A helical minibinder against a cytokinin riboside 5'-monophosphate phosphoribohydrolase

The starting design is a 73-residue minibinder that lays its second and third helices against cytokinin riboside 5'-monophosphate phosphoribohydrolase from Phycisphaerae. The structures and binding effects described here are all computed predictions, not experimental findings.

Target sequence: MKSIGVYCASSQNLEPCFHDAAKVIGRELATKNLSLVYGGGCIGLMGEVATVAAEHGGEVVGVITHKLVAHEQANEKCDELIVVDTMQERRTLMMQRSDGFIVLPGGIGTYEEFFEVLVGRQLGDHTKPIGIVNVDGYFDPLLAMLEHGIERNFMRPALRQLMFIDQCPDAVLDYVASGATDQPSPEDILPMHGTGPSPN

Starting design: MSEEIQKAFNELQRYVNSGGEDVLDNFSSEELRSLFQRLKELMVKAMDAGASEELKESINELAVEVFERMRRN

A model of the two together, with the target as the first chain:
């Protein structure tokens, strides 16, 4: 385990608990000598994770699109800042450069990033650990929707094995940094093998 | 105001163009870094003021050109 991708909000002026979680992740990545792979900007929680990681001597790798250089205030102080042409390339390169993933609270772009790495695990394109920092229950509605999909037989119960969820940033980082993964067999995870409603 | 932001951008664009084509190749690393910071600050003001998409795109395009030149120096 050498690098962790972090997905989170670009929005400003969030409740203190969201900022506190971002600071913990930034500091702990540096303390564990793990490189941060992130969106490359200076705004929101994204910028805060990168700033705190750098302040504690951590390596910071940013990936940003040409279109967002000024909008997200590209962080020229990154140890490496990679500029790509499309959001798809940005997501792909962030995934390729990361040995595991942490999802902090964020908006729709964060949800897109999370689901892309989750689908990749479901399909077996990768076996990298995925952690969700459920600060103050922020993700409860999204997790309830996933559970609802399992109950209605749109997704297999083994999907639950693909992510670790905790409200504590330290617990999530410890899980992802361990590199341990329970990869279900294709028989257990892919929809074509389901035979009926999931038991609860 | 969006008009003030447009004027500030036009002044930066004229500054960049004052030496003819490819003027950015003649900027020192310090000048490029200063210009890049000014463009990022201008974008923040443009977003806060609700400036047009055209103006924001223009600011960003110049910022990208400056940044690419910073990476060569």
């Amino acid at each position: 385990m050498k690098s962790i991708g972090v997905y989170c909000a670009s929005s400003q002026n969030l409740e203190p608990c969201f900022h506190d979680a971002a600071k913990v992740i930034g500091r702990e990545l540096a303390t564990k000598n793990l490189s941060l792979v992130y969106g490359g900007g200076c705004i929101g929680l994204m910028g805060e994770v990168a700033t705190v990681a750098a302040e504690h001597g951590g390596e910071v790798v940013g990936v940003i699109t040409h279109k967002l250089v000024a909008h997200e205030q590209a962080n020229e102080k990154c140890d490496e800042l990679i500029v790509v042409d499309t959001m798809q390339e940005r997501r792909t390169l962030m995934m390729q450069r990361s040995d595991g993933f942490i999802v902090l609270p964020g908006g729709i772009g964060t949800y897109e990033e999370f689901f892309e790495v989750l689908v990749g695990r479901q399909l077996g394109d990768h076996t990298k650990p995925i952690g969700i920092v459920n600060v103050d229950g922020y993700f409860d509605p999204l997790l309830a929707m996933l559970e609802h999909g399992i109950e209605r037989n749109f997704m297999r119960p083994a999907l639950r094995q693909l992510m670790f969820i905790d409200q504590c940033p330290d617990a999530v980082l410890d899980y992802v940094a361990s590199g341990a993964t329970d990869q279900p067999s294709p028989e257990d995870i892919l929809p074509m093998h389901g035979t009926g409603p999931s038991p609860n | 105001m969006s008009e003030e932001i447009q004027k500030a951008f036009n002044e930066l664009q004229r500054y960049v163009n004052s030496g003819g084509e490819d003027v950015l190749d003649n900027f020192s690393s310090e000048e490029l870094r200063s210009l890049f910071q000014r463009l990022k600050e201008l974008m923040v003001k443009a977003m806060d003021a609700g400036a047009s998409e055209e103006l924001k795109e223009s600011i960003n395009e110049l910022a990208v050109e400056v940044f690419e030149r910073m990476r060569r120096n």

The site comprises a target helix running from His66 to His71, the loop after it with Gln73, Ala74 and Glu76, and a strand bearing Leu81 and Val83. From the binder's second helix, Phe36 rests against target Val69 and Glu76, while Lys40 reaches into the target loop. Binder Met43, Val44 and Met47 between them cover target Ala70, His71 and Gln73. From the third helix, Asn60 hydrogen bonds to the backbone of the target helix, Val64 meets target His66 and Val69, and Phe67 lies on the strand. Each mutant is built on and compared with the best design so far, which I call the template.

When N60H is modeled, the complex is greatly destabilized. The asparagine hydrogen bonds to the backbone of target His66, Lys67, Val69 and Ala70, whereas the histidine mutant cannot be placed reliably. A bulkier ring probably cannot reproduce the geometry of that small amide.

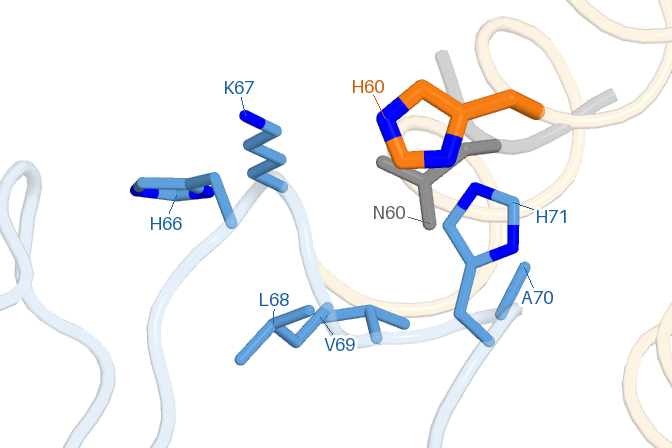
N60H beside target His66 through His71, with the old side chain gray, the new one orange and target residues blue. Here and below, any dashes link polar atoms that lie close in one sampled model; the text follows the consensus of the predictions, so the two can differ.

The M43F mutant shows improved predicted binding and becomes the template. Phenylalanine lies against target Ala70 and His71, just as methionine does. Since the partners are unchanged, I suspect that a flat, rigid ring fits them better than a flexible chain.

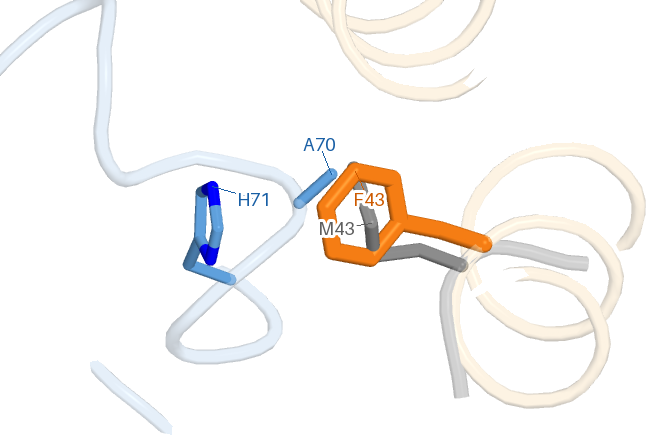
M43F with target Ala70 and His71.

The binder with N60Q is predicted to fall far short of the template. Its Asn60 bonds to the backbone of target His66, Lys67 and Ala70 give way to an uncertain binding mode. Glutamine keeps the amide but adds a methylene, which suggests that reach matters here as well as chemistry.

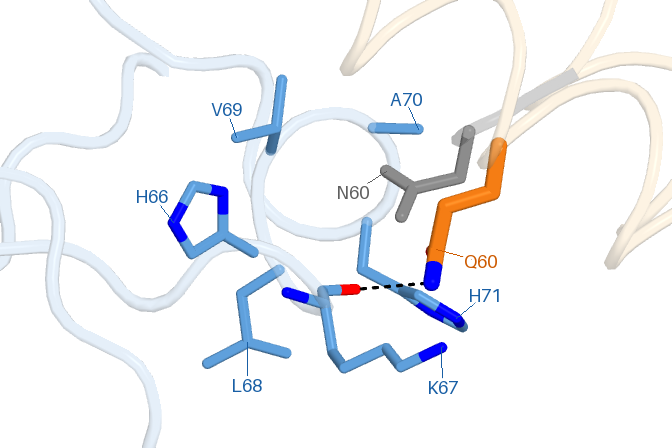
N60Q with target His66 through His71.

Modeling V23R+R71Q stabilizes the complex, and both swaps are carried forward. Binder position 23 lies in a loop and has no lasting target contact with either side chain. On the third helix, Arg71 only grazes target Leu81 and Val83, whereas Gln71 hydrogen bonds to the backbone of that leucine. The new bond is a plausible explanation, although neither swap is tested alone.

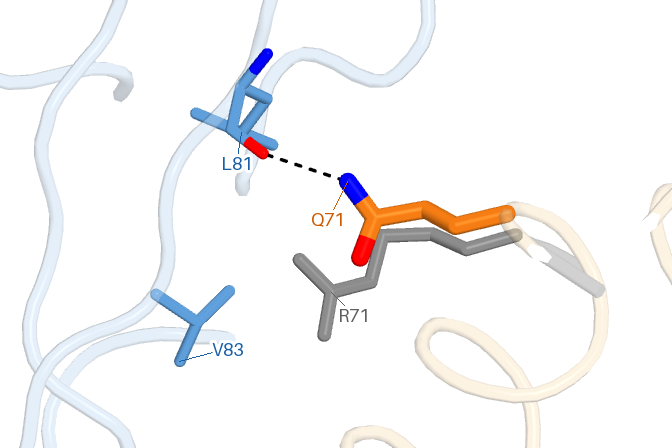
R71Q with target Leu81 and Val83.

The F36V+K40R mutant shows sharply reduced predicted binding. In the template, Phe36 covers target Val69 and Glu76, while Lys40 lies along target Gln73, bonds to the backbone of Ala74 and forms a salt bridge with Glu76. The mutant has no dependable placement. Arginine keeps the charge, so the cause may be its larger head group, the missing ring, or both.

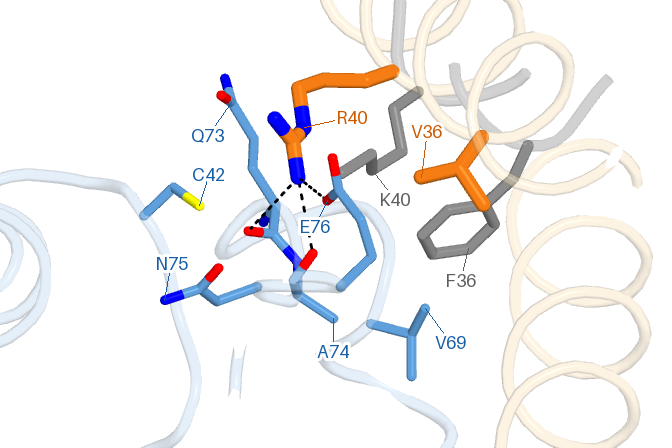
F36V+K40R with target Val69 and Gln73 through Glu76.

The binder with F36A is expected to underperform the template by a wide margin. Alanine gives up the ring's contacts with target Val69 and Glu76. Binder Arg33 now leans on that glutamate, and binder Phe67 leaves target Val83 for Val69 and Ala74. The neighbors seem to shift toward the vacancy without making up for it.

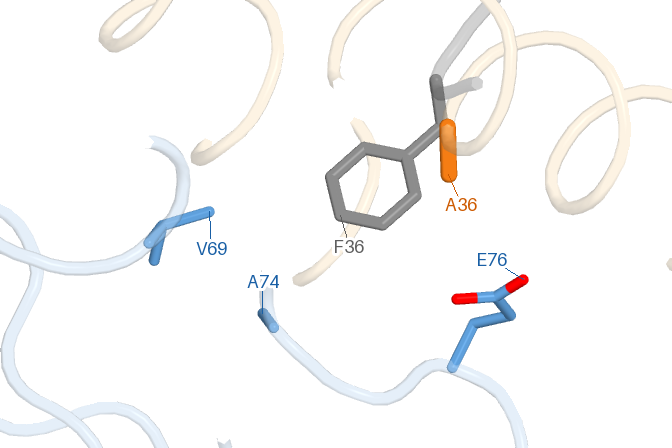
F36A with target Val69, Ala74 and Glu76.

With A63L, the modeled complex is destabilized. The alanine, on the binder's third helix, just brushes target Val69. Leucine gains contact with target Ala70, but binder Asn60 loses its hydrogen bond to the backbone of target Lys67. My reading is that the added bulk disturbs the asparagine one turn away.

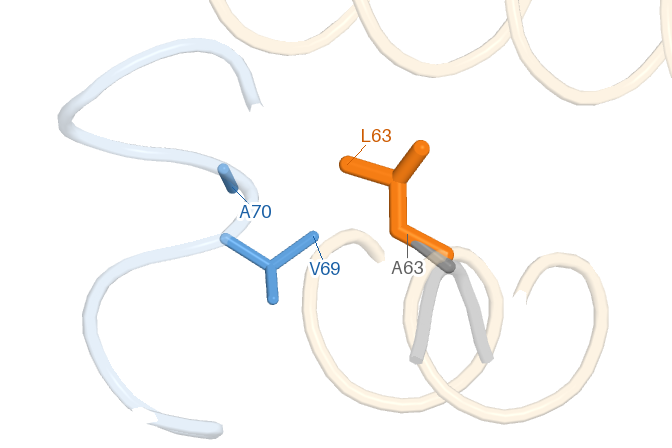
A63L with target Val69 and Ala70.

The K40M+N60S mutant shows much weaker predicted binding. Methionine lacks the charge that pairs with target Glu76, and serine is probably too short to make asparagine's bonds to the target helix. No convincing arrangement of the complex emerges, and the loss cannot be divided between the swaps.

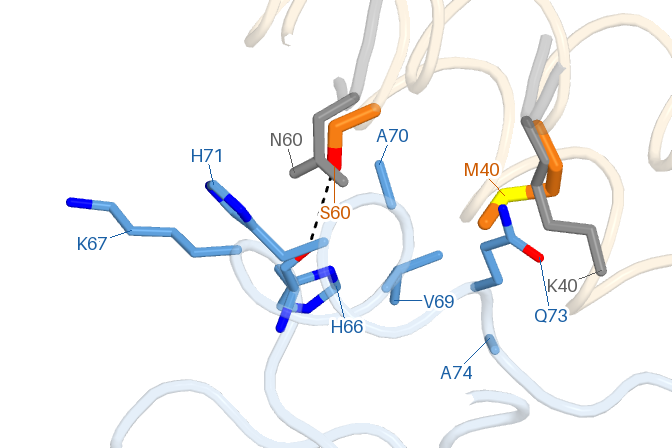
K40M+N60S with target His66, Lys67, Ala70, Gln73 and Ala74.

The binder with V44Y+M47T is predicted to underperform the template. On its second helix, Val44 and Met47 make only glancing contact with target Gln73 and His71, respectively. Tyrosine finds a hydrogen bond to target Gln12, while the shorter threonine loses touch with the target. Either swap could be responsible, and the new bond is evidently not enough to compensate.

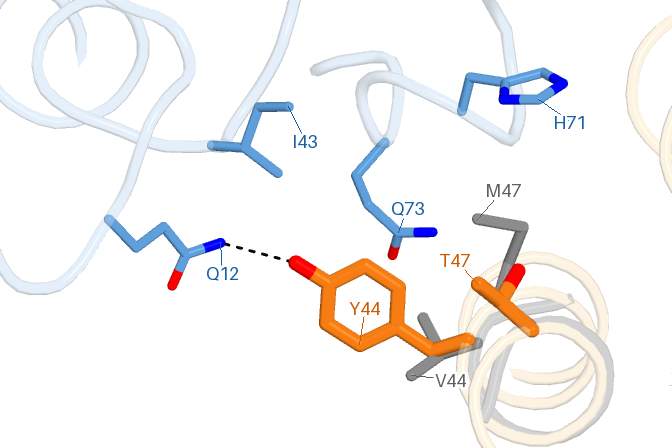
V44Y+M47T with target Gln12, Ile43, His71 and Gln73.

When R33K is modeled, the complex is essentially unaffected, so the template stands. Arg33, on the binder's second helix, only skims target Glu76, and lysine makes no persistent contact. That marginal interaction appears to be worth little.

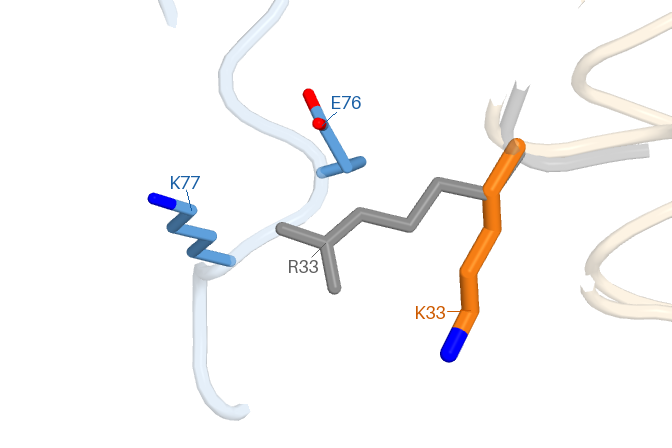
R33K with target Glu76 and Lys77.

The F36D+F67M mutant shows a large drop in predicted binding. The template's two rings together cover target Val69, Glu76, Leu81 and Val83, and without them the binder's position is unresolved. Aspartate would put a negative charge near target Glu76 and remove nonpolar surface, a likely penalty, though the methionine may contribute too.

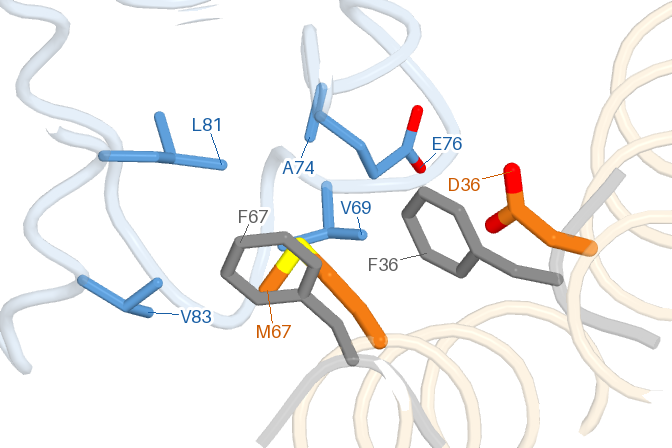
F36D+F67M with target Val69, Ala74, Glu76, Leu81 and Val83.

The binder with F67L is predicted to outbind the template by a large margin, and replaces it. Phenylalanine contacts target Glu76, Leu81 and Val83, whereas leucine settles against target Val69 and Leu81. The smaller, branched side chain may fit more snugly between these aliphatic residues of the helix and strand.

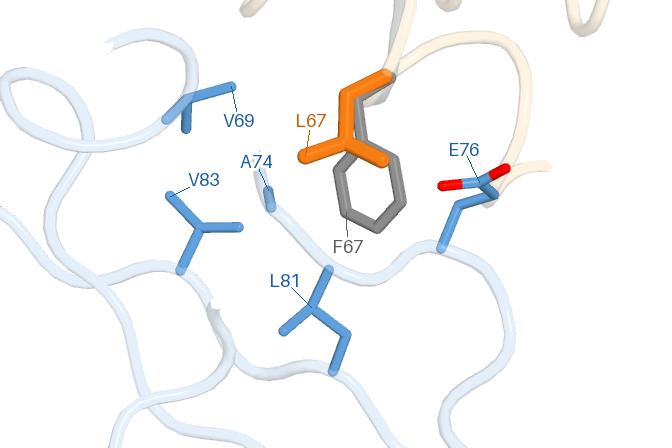
F67L with target Val69, Ala74, Glu76, Leu81 and Val83.

Modeling S58A leaves the complex about as stable as before, and the swap is not kept. Neither side chain engages the target from this spot on the third helix, and alanine's greater helix propensity brings no evident benefit.

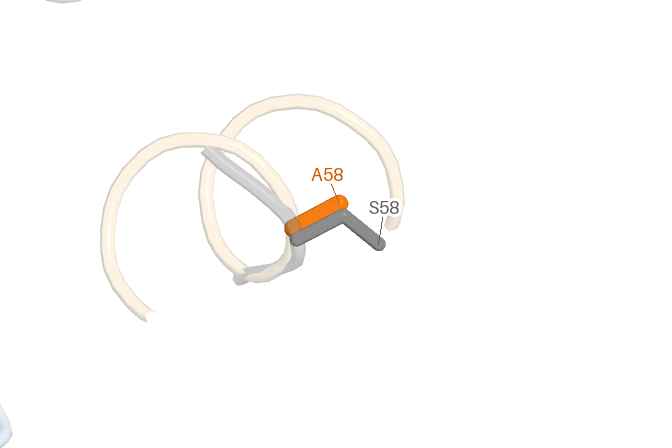
S58A, with no target residue near enough to draw.

The V16A mutant shows practically unchanged predicted binding and is set aside. This first-helix position has no stable target contact before or after, so trimming it presumably leaves the interface alone.

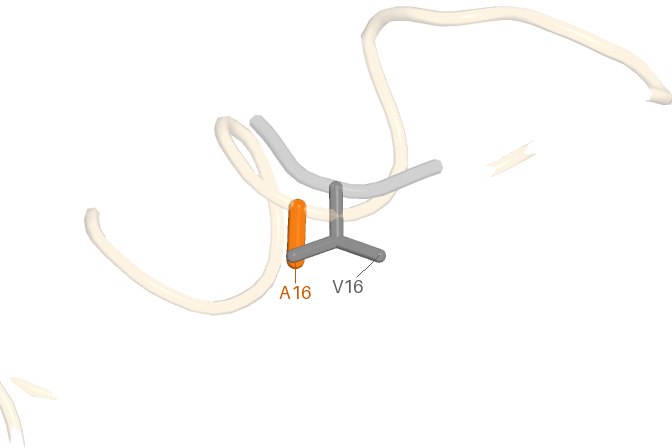
V16A, with no target residue close enough to show.

The binder with Y15R is expected to roughly match the template, which stays in place. Neither tyrosine nor arginine holds a target contact from the first helix, which may be why trading a ring for a charge matters so little.

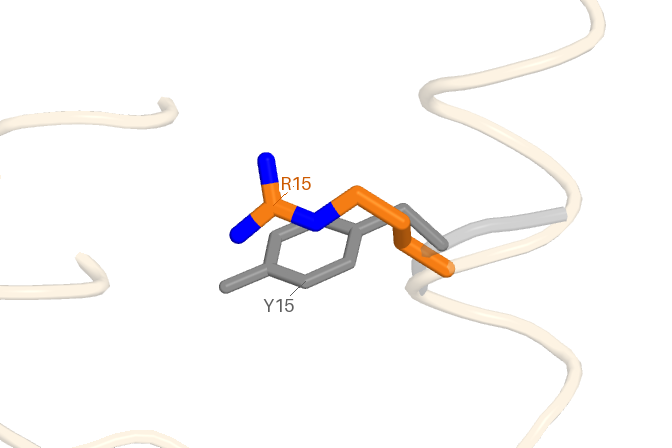
Y15R, with no target residue within drawing range.

When F43Y+M47F is modeled, the complex is largely unaffected, and neither swap is retained. Binder Tyr43 covers target Ala70 and His71 as phenylalanine does, and binder Phe47 takes over methionine's contact with that histidine. The patch seems to accept these rings together without rewarding them.

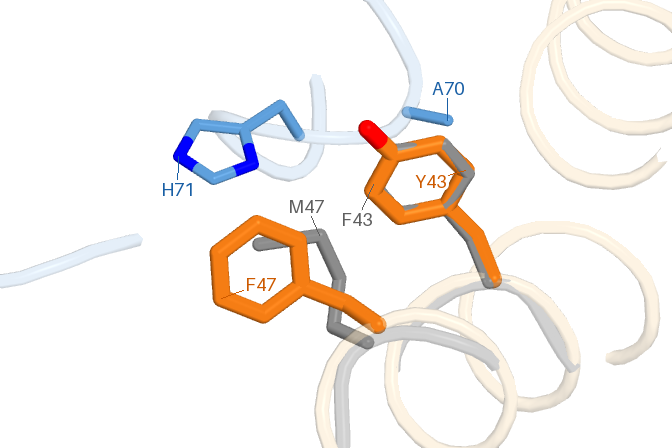
F43Y+M47F with target Ala70 and His71.

The E21V+R33H mutant shows about the same predicted binding and is not adopted. Binder loop position 21 has no regular target partner in either form, and binder His33 touches target Glu76 as lightly as arginine does. Both positions look peripheral.

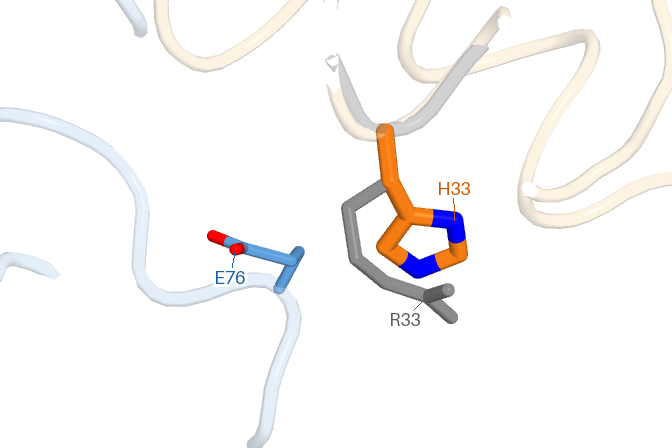
R33H with target Glu76.

The best design overall is therefore V23R+M43F+F67L+R71Q, which is predicted to bind far better than the start. Its interface is modeled with confidence and also has binder Gln37 hydrogen bonding to target Glu76, with binder Met70 resting against the same residue.

Final design: MSEEIQKAFNELQRYVNSGGEDRLDNFSSEELRSLFQRLKELFVKAMDAGASEELKESINELAVEVLERMQRN

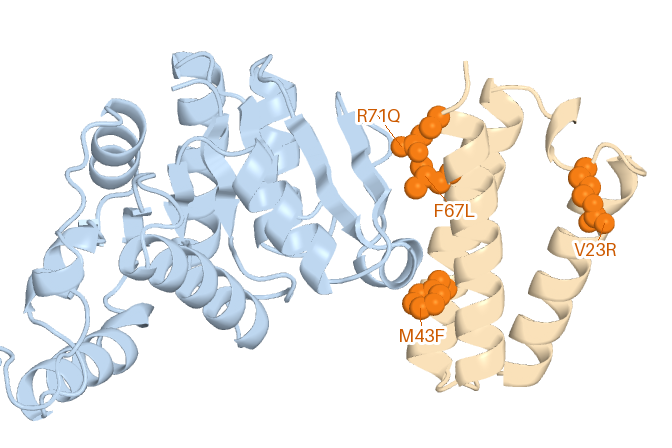
The whole final complex, with the target pale blue, the binder pale orange and the side chains that differ from the start as orange spheres.

The predictions favor a binder that meets this target's exposed backbone with well-sized polar groups: Asn60 at the helix, Lys40 at the loop, where it also pairs with target Glu76, and Gln71 at the strand. The case for Asn60 is the most direct, since the other two change only alongside other swaps. Around them, the models prefer a large nonpolar ring at binder position 36, an aromatic at 43 over target Ala70 and His71, and leucine at 67 between target Val69 and Leu81. Binder Met47 and Val64 complete the nonpolar surface.

The same predictions argue against replacing binder Asn60, even with glutamine, shrinking Phe36, or crowding position 63 with leucine. Paired swaps also suggest caution about replacing Lys40, or enlarging position 44 while shortening 47. The changes tried at binder positions 15, 16, 21, 33 and 58 make little difference to predicted binding.